Designing a minibinder against a Saprolegniaceae acid phosphatase

The target is an acid phosphatase from Saprolegniaceae.

Target sequence: MAEVAAPSTSVVFICTSNTCRSPMAEAWARQWITECHPRASHITVSSMALSDAYEPPGSAASPHAVSAMQRRGMDLTRHRSRLVNEALVKQADILVCVTARHERLLRDQFPHIDVPIHVFAQDVPDPWHRDLAAYEACAAQLHKQLQVLLPSLHV

Starting minibinder: QAFLDRFPSEAERRAVFYELLRAYRDYLSLGNDAYLRAFREFGADEADAAEMLEIIEAHMEERQ

Structure prediction before any mutation:
């Protein structure tokens, strides 16, 4: 028998700048994995930015995103944004985009991508530059939609 | 745009633009003058800030 457990499945969340929607989705997904132990213990999650047009790579999560998730017992203070590139995209087993537009942009940017791409059933509006209540609504919407999406990934 | 042209390198212009975008993010969500304060740190006057606001808002439309 191989000395390694079942292969790890990498699920990567994508939003524009990786400072709000995708770090929050990653945190919720990590919680879901814990709650589904041991059935989901082979799944790892991370997140990446589609663009550096608005925030440089290495950026912290937005302060309101940190606050919204802290109230839910999850710590985003060590999150640092990462910009997509071909190598990182190809290393993922599953990509999850927060909107249909992100999926279209990702496919346009990486036209030879073989990695399955999923999109939430409803686009997650960008709370950027809005108040804490908008970030809390975003966090809640992500949580609700992940309850459906994560089981549907066949992992 | 004339304000960013005052900074000689592309790297410097990008860094300034990121700081102005961060100030814009904080402008409406925190209810303070973070936007104007950031511009003043870069030597901008109110006309510069108004011009850059239009550019920032157009840039933000692309984010949508």
């Amino acid at each position: 028998m191989a000395e390694v457990a079942a292969p790890s499945t990498s699920v990567v969340f994508i939003c524009t700048s990786n400072t709000c929607r995708s770090p929050m989705a990653e945190a919720w997904a990590r919680q879901w994995i814990t709650e589904c132990h041991p059935r989901a213990s082979h799944i790892t999650v991370s997140s990446m930015a589609l663009s550096d047009a608005y925030e440089p790579p290495g950026s912290a999560a937005s302060p309101h995103a940190v606050s919204a998730m802290q109230r839910r017992g999850m710590d985003l203070t060590r999150h640092r944004s990462r910009l997509v590139n071909e190598a990182l995209v190809k290393q993922a087993d599953i990509l999850v985009c927060v909107t249909a537009r992100h999926e279209r942009l990702l496919r346009d940017q990486f036209p030879h991508i073989d990695v399955p791409i999923h999109v939430f059933a409803q686009d997650v509006p960008d709370p950027w530059h809005r108040d804490l209540a908008a970030y809390e609504a975003c966090a809640a919407q992500l949580h609700k939609q992940l309850q459906v999406l994560l089981p549907s990934l066949h992992v | 745009q004339a304000f960013l042209d005052r900074f000689p390198s592309e790297a410097e212009r990008r860094a300034v633009f990121y700081e102005l975008l961060r100030a814009y993010r904080d402008y409406l969500s925190l209810g303070n003058d973070a936007y104007l304060r950031a511009f003043r740190e870069f030597g901008a006057d109110e006309a510069d800030a108004a011009e850059m606001l239009e550019i920032i808002e157009a840039h933000m439309e692309e984010r949508q």

All structures and outcomes here come from computer prediction, not measurement, and real binding may differ.

The first trial, Y24L, gave a much poorer predicted binder than the starting design, which remained the baseline. Tyr24, in the binder's first helix, had rested against the target's Trp128 and His129. With leucine there, the complex could not be reliably modelled. A broad aromatic ring may have supported that surface in a way the smaller, branched leucine could not.

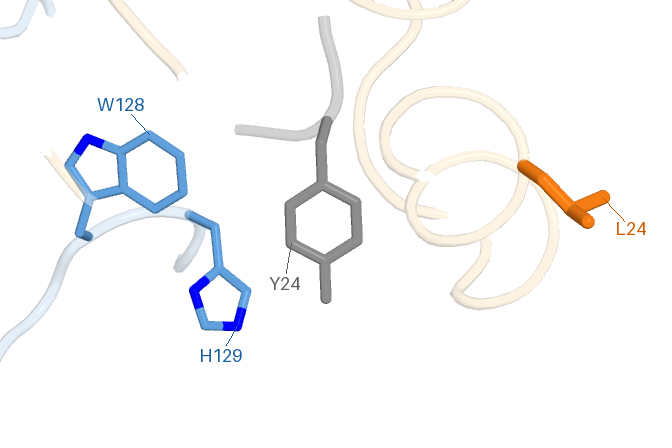
Y24L laid onto the earlier pose near target Trp128 and His129, with the old side chain gray, the new one orange and target residues blue. Here and below, any dashes link polar atoms that lie close in one sampled model; the text goes by what most predictions agree on, which may be fewer bonds.

H59K far outperformed the baseline in silico. In the binder's third helix, His59 had hydrogen-bonded to the backbone of target Ala53 and touched Tyr54. Lysine gave up the Ala53 bond, lay against both residues and kept a backbone hydrogen bond to Tyr54. Elsewhere, binder Arg25 reached target Ser62, and binder Arg63 reached Thr16. A flexible, charged chain may have let the binder settle more comfortably. H59K entered the baseline.

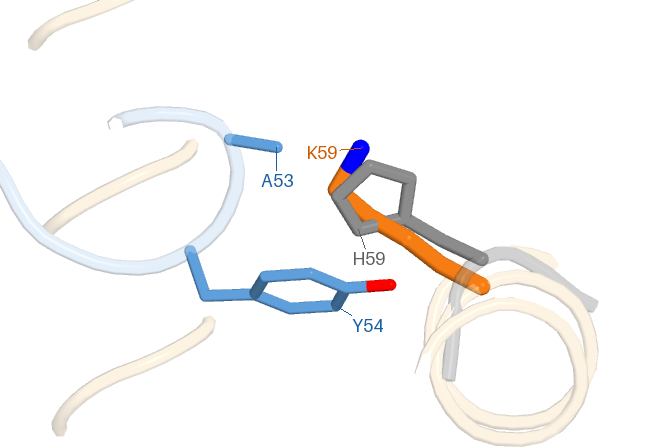
H59K beside target Ala53 and Tyr54.

The double swap R14Y+R25W ranked far worse. These first-helix arginines had formed salt bridges, Arg14 with target Asp52 and Arg25 with target Glu55. Neutral aromatic rings cannot replace such charge pairs, and no dependable pose emerged. The harm could not be divided between the swaps.

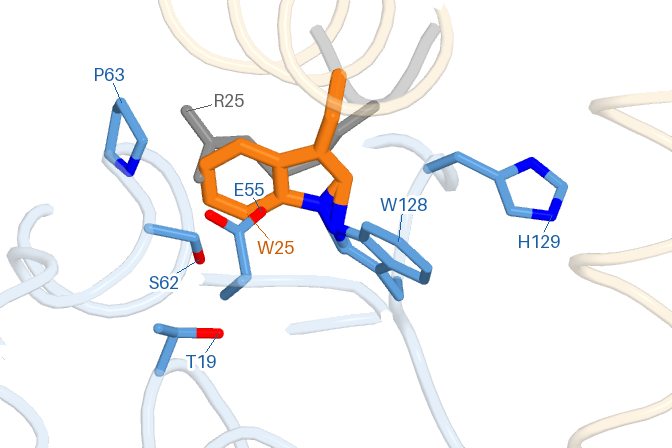
R25W among target Glu55, Ser62, Trp128 and His129.

L21Y underperformed by a wide margin in silico. Binder Leu21, in the first helix, had made hydrophobic contact with the rings of target Tyr54 and Trp128. The variant's placement was uncertain, but tyrosine was plausibly too bulky or too polar for a spot that leucine filled well.

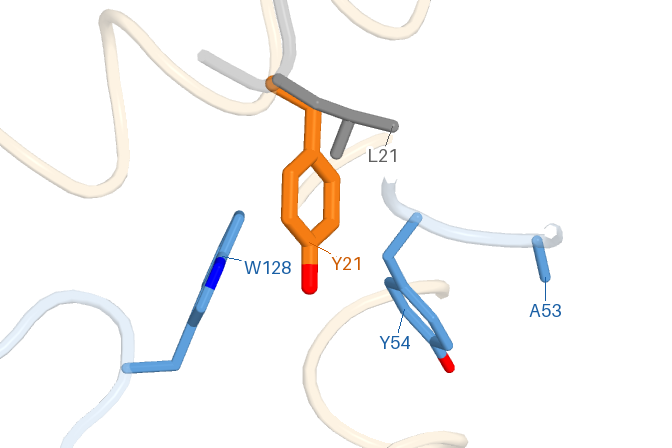
L21Y laid onto the earlier pose, with target Ala53, Tyr54 and Trp128.

With R63H, the design became a much better predicted binder. Arg63, in the binder's C-terminal tail, had formed a salt bridge with target Asp126 but sat close to the likewise positive target Arg21. Histidine retained contact with Thr16, Tyr54 and Trp128 and the hydrogen bond to Ser17, and it hydrogen-bonded to Asp126 without the charge conflict. A more compact polar side chain may simply have fitted this site better. Binder Arg25 also gained a hydrogen bond to target Ser62, and binder Ser29 a backbone hydrogen bond to target His64. The baseline now carried H59K+R63H.

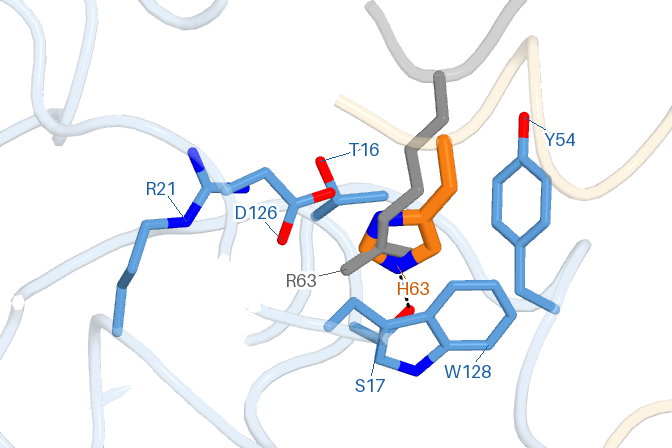
R63H among target Thr16, Ser17, Arg21, Tyr54, Asp126 and Trp128.

The swap R25Y ranked far below this baseline. Like the arginine, tyrosine lay against target Trp128 and His129 and hydrogen-bonded to Ser62, and it even added a bond to Tyr135. However, the salt bridge to Glu55 vanished, and binder Leu21 lost touch with target Tyr54. The new hydrogen bond apparently could not make up for the missing charge pair.

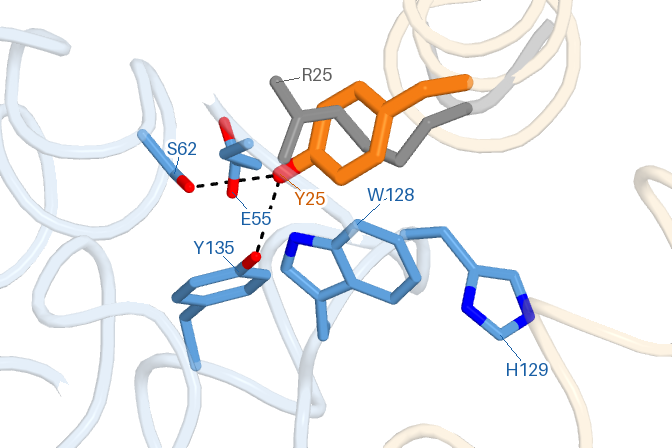
R25Y with target Glu55, Ser62, Trp128, His129 and Tyr135.

E62L produced a far poorer predicted binder. Glu62, at the end of the binder's third helix, had both touched and hydrogen-bonded to target Tyr54. Leucine, with no polar group on its side chain, made only a backbone hydrogen bond to target Arg101. Binder Ser29 also lost contacts with target His64 and His129, suggesting that the disturbance spread across the interface.

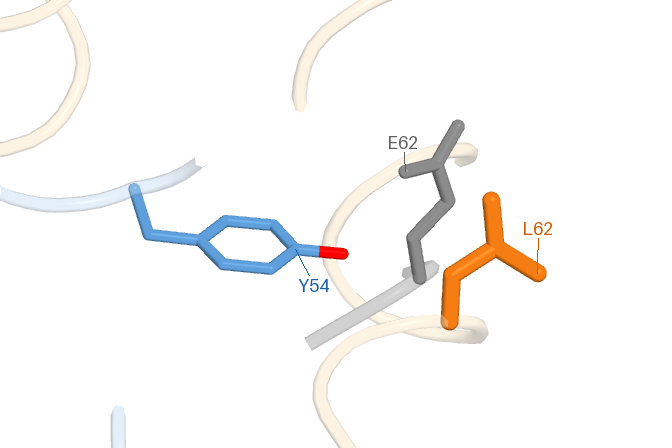
E62L beside target Tyr54.

R14K+R25L greatly underperformed in silico. Lysine kept the positive charge that had paired with target Asp52, though with less reach, while leucine removed the charge facing Glu55. The binder had no trustworthy placement, so whether Lys14 could stand in for arginine remained unknown.

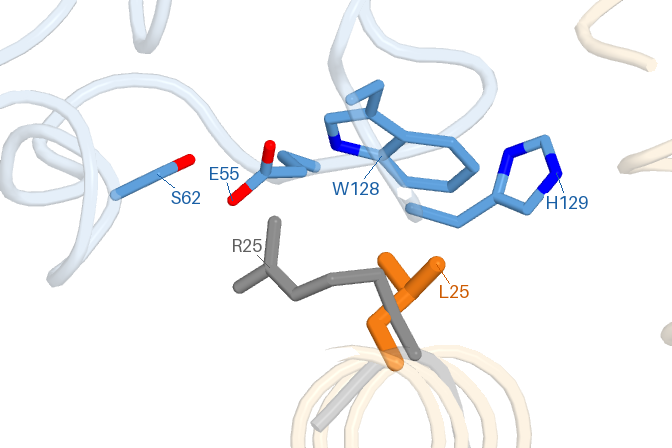
R25L laid onto the earlier pose, with target Glu55, Ser62, Trp128 and His129.

In the trial of E62F, the design ranked much worse. Phenylalanine might in principle stack on target Tyr54, but it cannot supply the glutamate's hydrogen bond, and the predicted pose was unreliable. Together with the leucine result, this suggested that binder position 62 needed a polar group more than extra hydrophobic surface.

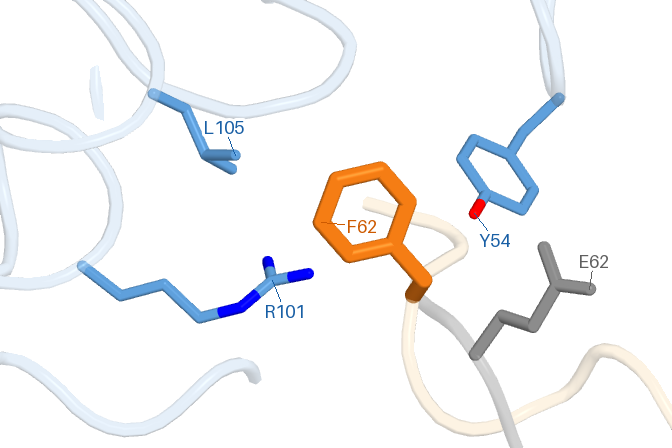
E62F laid onto the earlier pose, with target Tyr54, Arg101 and Leu105.

A23G+M60I was a better predicted binder than the baseline. Binder position 23, in the first helix, had no persistent target contact as either alanine or glycine. In the third helix, Ile60 touched target Trp128 and His129, just as Met60 had. The contacts therefore did not explain the gain, and neither swap could be credited alone. Both joined H59K and R63H in the baseline.

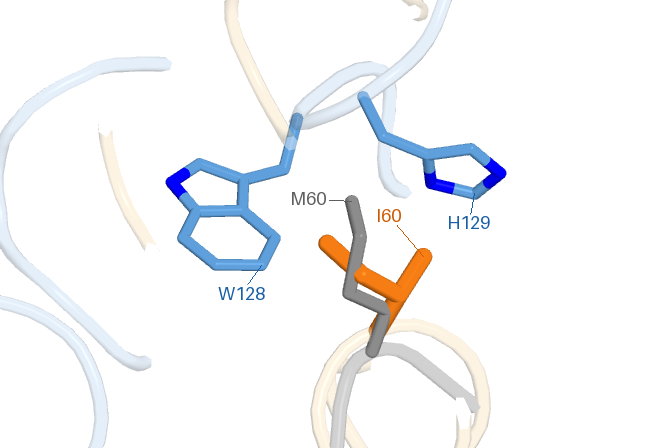
M60I beside target Trp128 and His129.

The pair L21F+R25F ranked far worse. Phe21 touched target Trp128 and His129 but lost the leucine's contact with Tyr54. Phe25 stayed on Trp128 and His129 while giving up the Glu55 salt bridge and the Ser62 hydrogen bond. Binder Ser29 lost several contacts too. Added aromatic surface seemed a poor trade for these interactions, although the share of each swap was unclear.

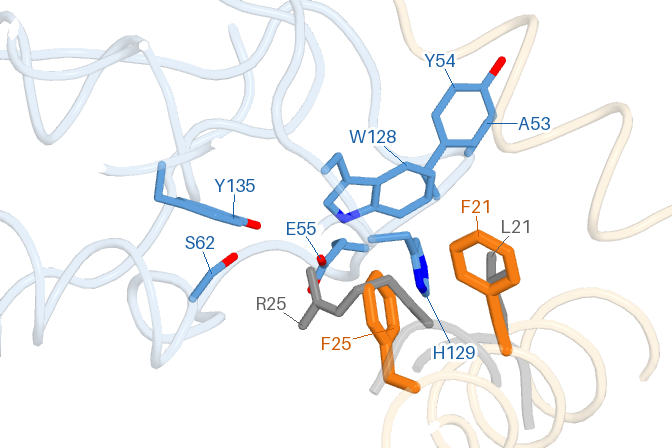
L21F+R25F with target Tyr54, Glu55, Ser62, Trp128 and His129.

H63Y fell far short of the baseline in silico. Binder His63 had hydrogen-bonded to target Ser17 and Asp126 while touching Thr16, Tyr54 and Trp128. Tyrosine kept only the Tyr54 contact and made a backbone hydrogen bond to Arg101. Its larger ring probably could not fit where the histidine had sat.

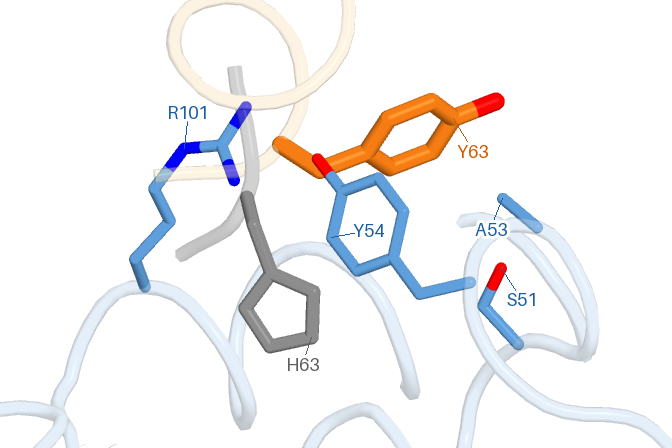
H63Y with the old binder laid onto the new pose, near target Ser51, Ala53, Tyr54 and Arg101.

Tried alone, R25L made a much poorer predicted binder. Leucine still touched target Trp128 and His129 but could bond to neither Glu55 nor Ser62, and binder Leu28 and Ser29 lost their packing against His129. Every replacement of Arg25 had removed its charge, which pointed to the Glu55 salt bridge as something packing could not replace.

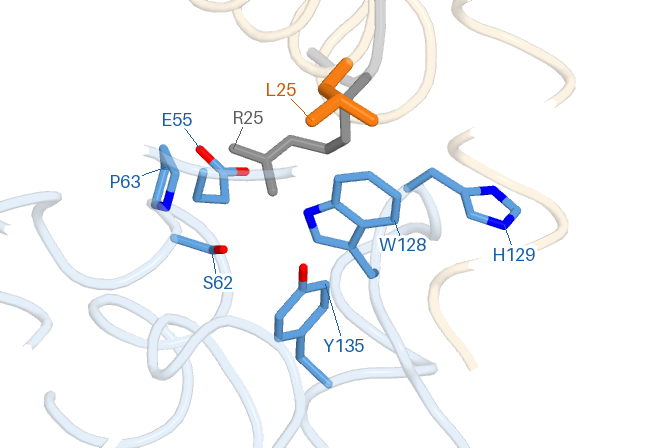
R25L with target Glu55, Ser62, Trp128 and His129.

H63K ranked about level with the baseline. Lysine preserved the contacts with target Thr16, Tyr54 and Trp128 and formed a salt bridge with Asp126, but it lost the Ser17 hydrogen bond and brought positive charge near target Arg21. These effects may have cancelled. Because lysine was tolerated, charge repulsion alone was unlikely to explain the earlier gain from replacing arginine. The baseline kept His63.

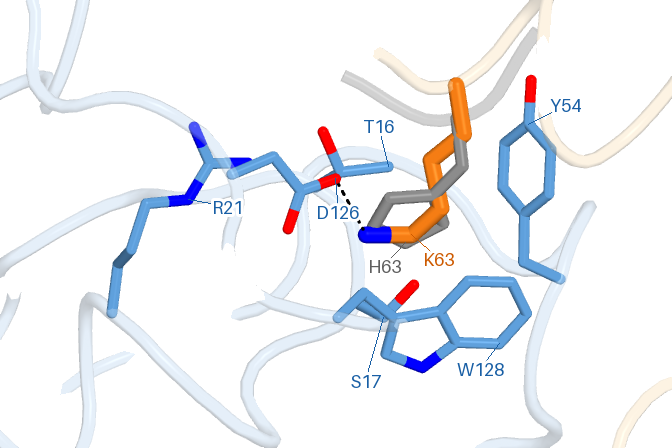
H63K among target Thr16, Ser17, Arg21, Tyr54, Asp126 and Trp128.

The swap R22I underperformed heavily in silico. Arg22, in the binder's first helix, had no lasting contact with the target. Isoleucine touched target Glu55, and binder Arg25 lost its hydrogen bond to Ser62. Exchanging a positive side chain for a greasy one beside an acidic residue may have been unfavorable, though these small contact changes hardly accounted for so large a drop.

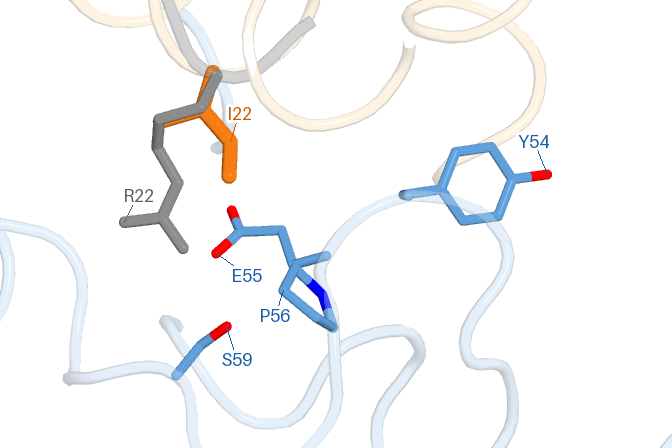
R22I near target Tyr54, Glu55, Pro56 and Ser59.

Y18M ranked much worse than the baseline. Tyr18, in the binder's first helix, had hydrogen-bonded to the backbone of target Asp52 and lain across Tyr54, Glu55 and Pro56. Methionine offers neither the hydroxyl nor the flat ring, which may be why no convincing pose was found.

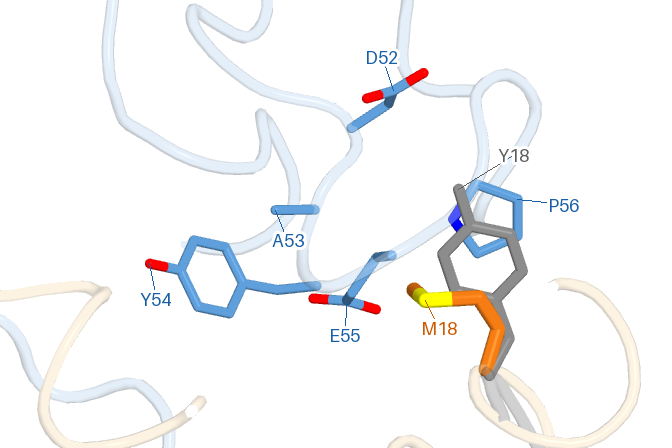
Y18M laid onto the earlier pose, with target Asp52, Tyr54, Glu55 and Pro56.

R22S+S29K yielded a far poorer predicted binder. Although Arg22 had made no regular contact, Ser29, late in the binder's first helix, had sat against target His129, with hydrogen bonds involving backbone atoms to His64, His129 and Arg130. A long lysine might crowd so close an approach. With both positions changed and the pose in doubt, the cause remained open.

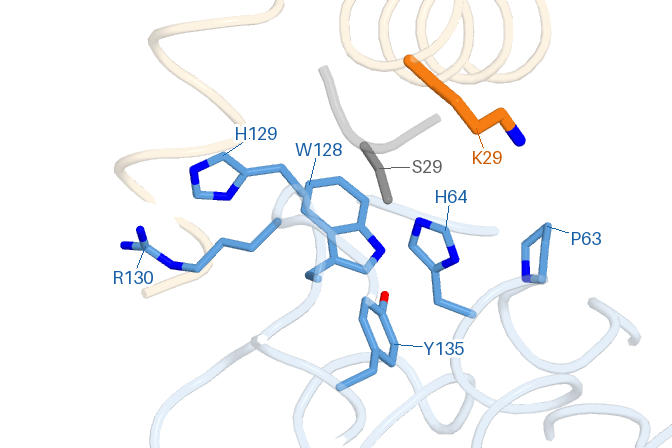
S29K laid onto the earlier pose, with target His64, His129 and Arg130.

With K59M, the design strongly underperformed in silico. Methionine touched target Tyr54 as lysine had, so the local contact did not explain the result. Farther away, binder Ser29 lost contacts with target His64, His129 and Arg130. Since the side chains are similar in length, lysine's charged tip may have mattered, even though it formed no salt bridge.

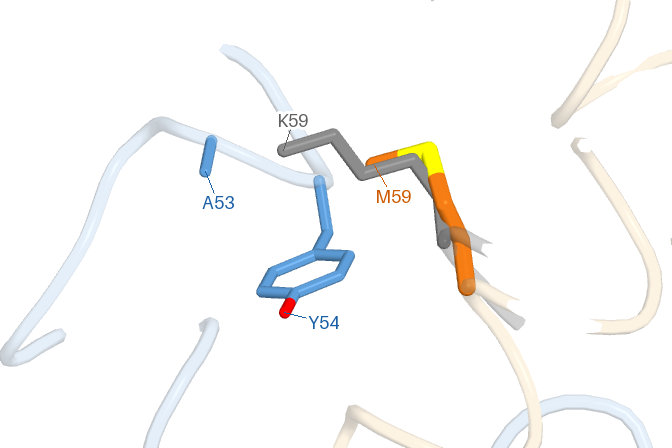
K59M beside target Ala53 and Tyr54.

L21K+R22H ranked far worse. It put a charge where binder Leu21 had met target Tyr54 and Trp128, and it replaced the neighboring Arg22. The complex could not be modelled with any certainty. Burying lysine among aromatic rings may have been costly, but the swap at position 22 could also have contributed.

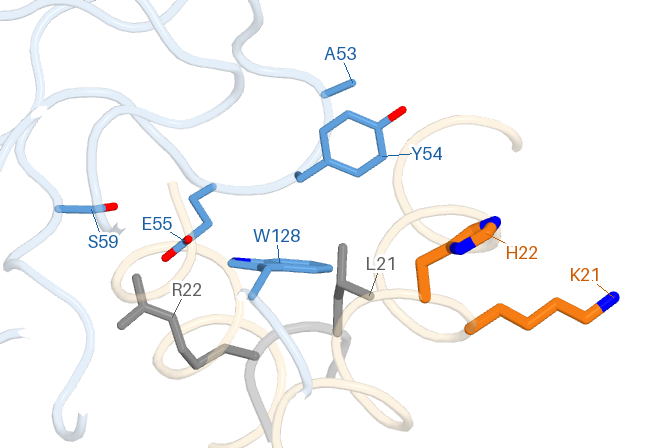
L21K+R22H laid onto the earlier pose, with target Tyr54, Glu55 and Trp128.

The best design overall carried A23G+H59K+M60I+R63H. It was a far better predicted binder than the starting design, and its interface was modelled with confidence.

Final sequence: QAFLDRFPSEAERRAVFYELLRGYRDYLSLGNDAYLRAFREFGADEADAAEMLEIIEAKIEEHQ

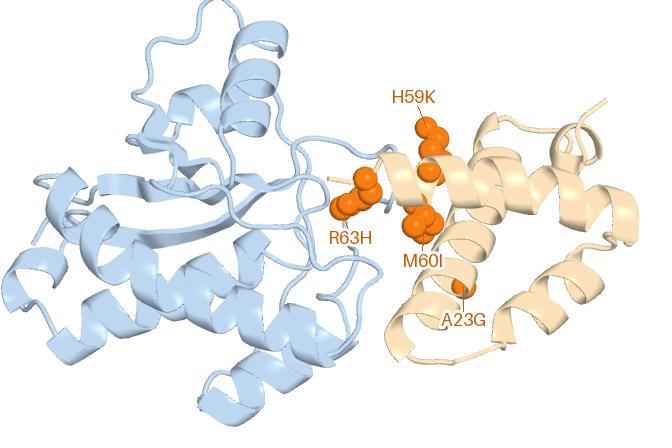
The whole final complex, with the target pale blue, the binder pale orange and the side chains that differ from the start as orange spheres.

The predictions favor a binder that covers the target's Tyr54, Trp128 and His129 while satisfying the polar groups around them. In the binder's first helix, that means Tyr18 along the target's Asp52 to Pro56 loop, a modest hydrophobic leucine at 21, and arginine at 25 to pair with target Glu55. Arg14 pairs with target Asp52, and the small Ser29 fits close to target His129, although neither was changed alone. Tyr24 and Arg22 are worth keeping despite having no steady target contact in the final model.

Toward the binder's C-terminus, the predictions favor lysine at 59 and a hydrogen-bonding glutamate at 62, both against target Tyr54. Position 60 presents a hydrophobic side chain to target Trp128 and His129, with isoleucine favored in combination with Gly23. Position 63 suits histidine or lysine, each able to reach target Asp126, better than arginine or tyrosine. The swaps to avoid are those that put large rings at binder positions 21, 25 or 63, strip the ring from 18 or 24, or exchange the charged side chains at 22, 25, 59 or 62 for hydrophobic ones.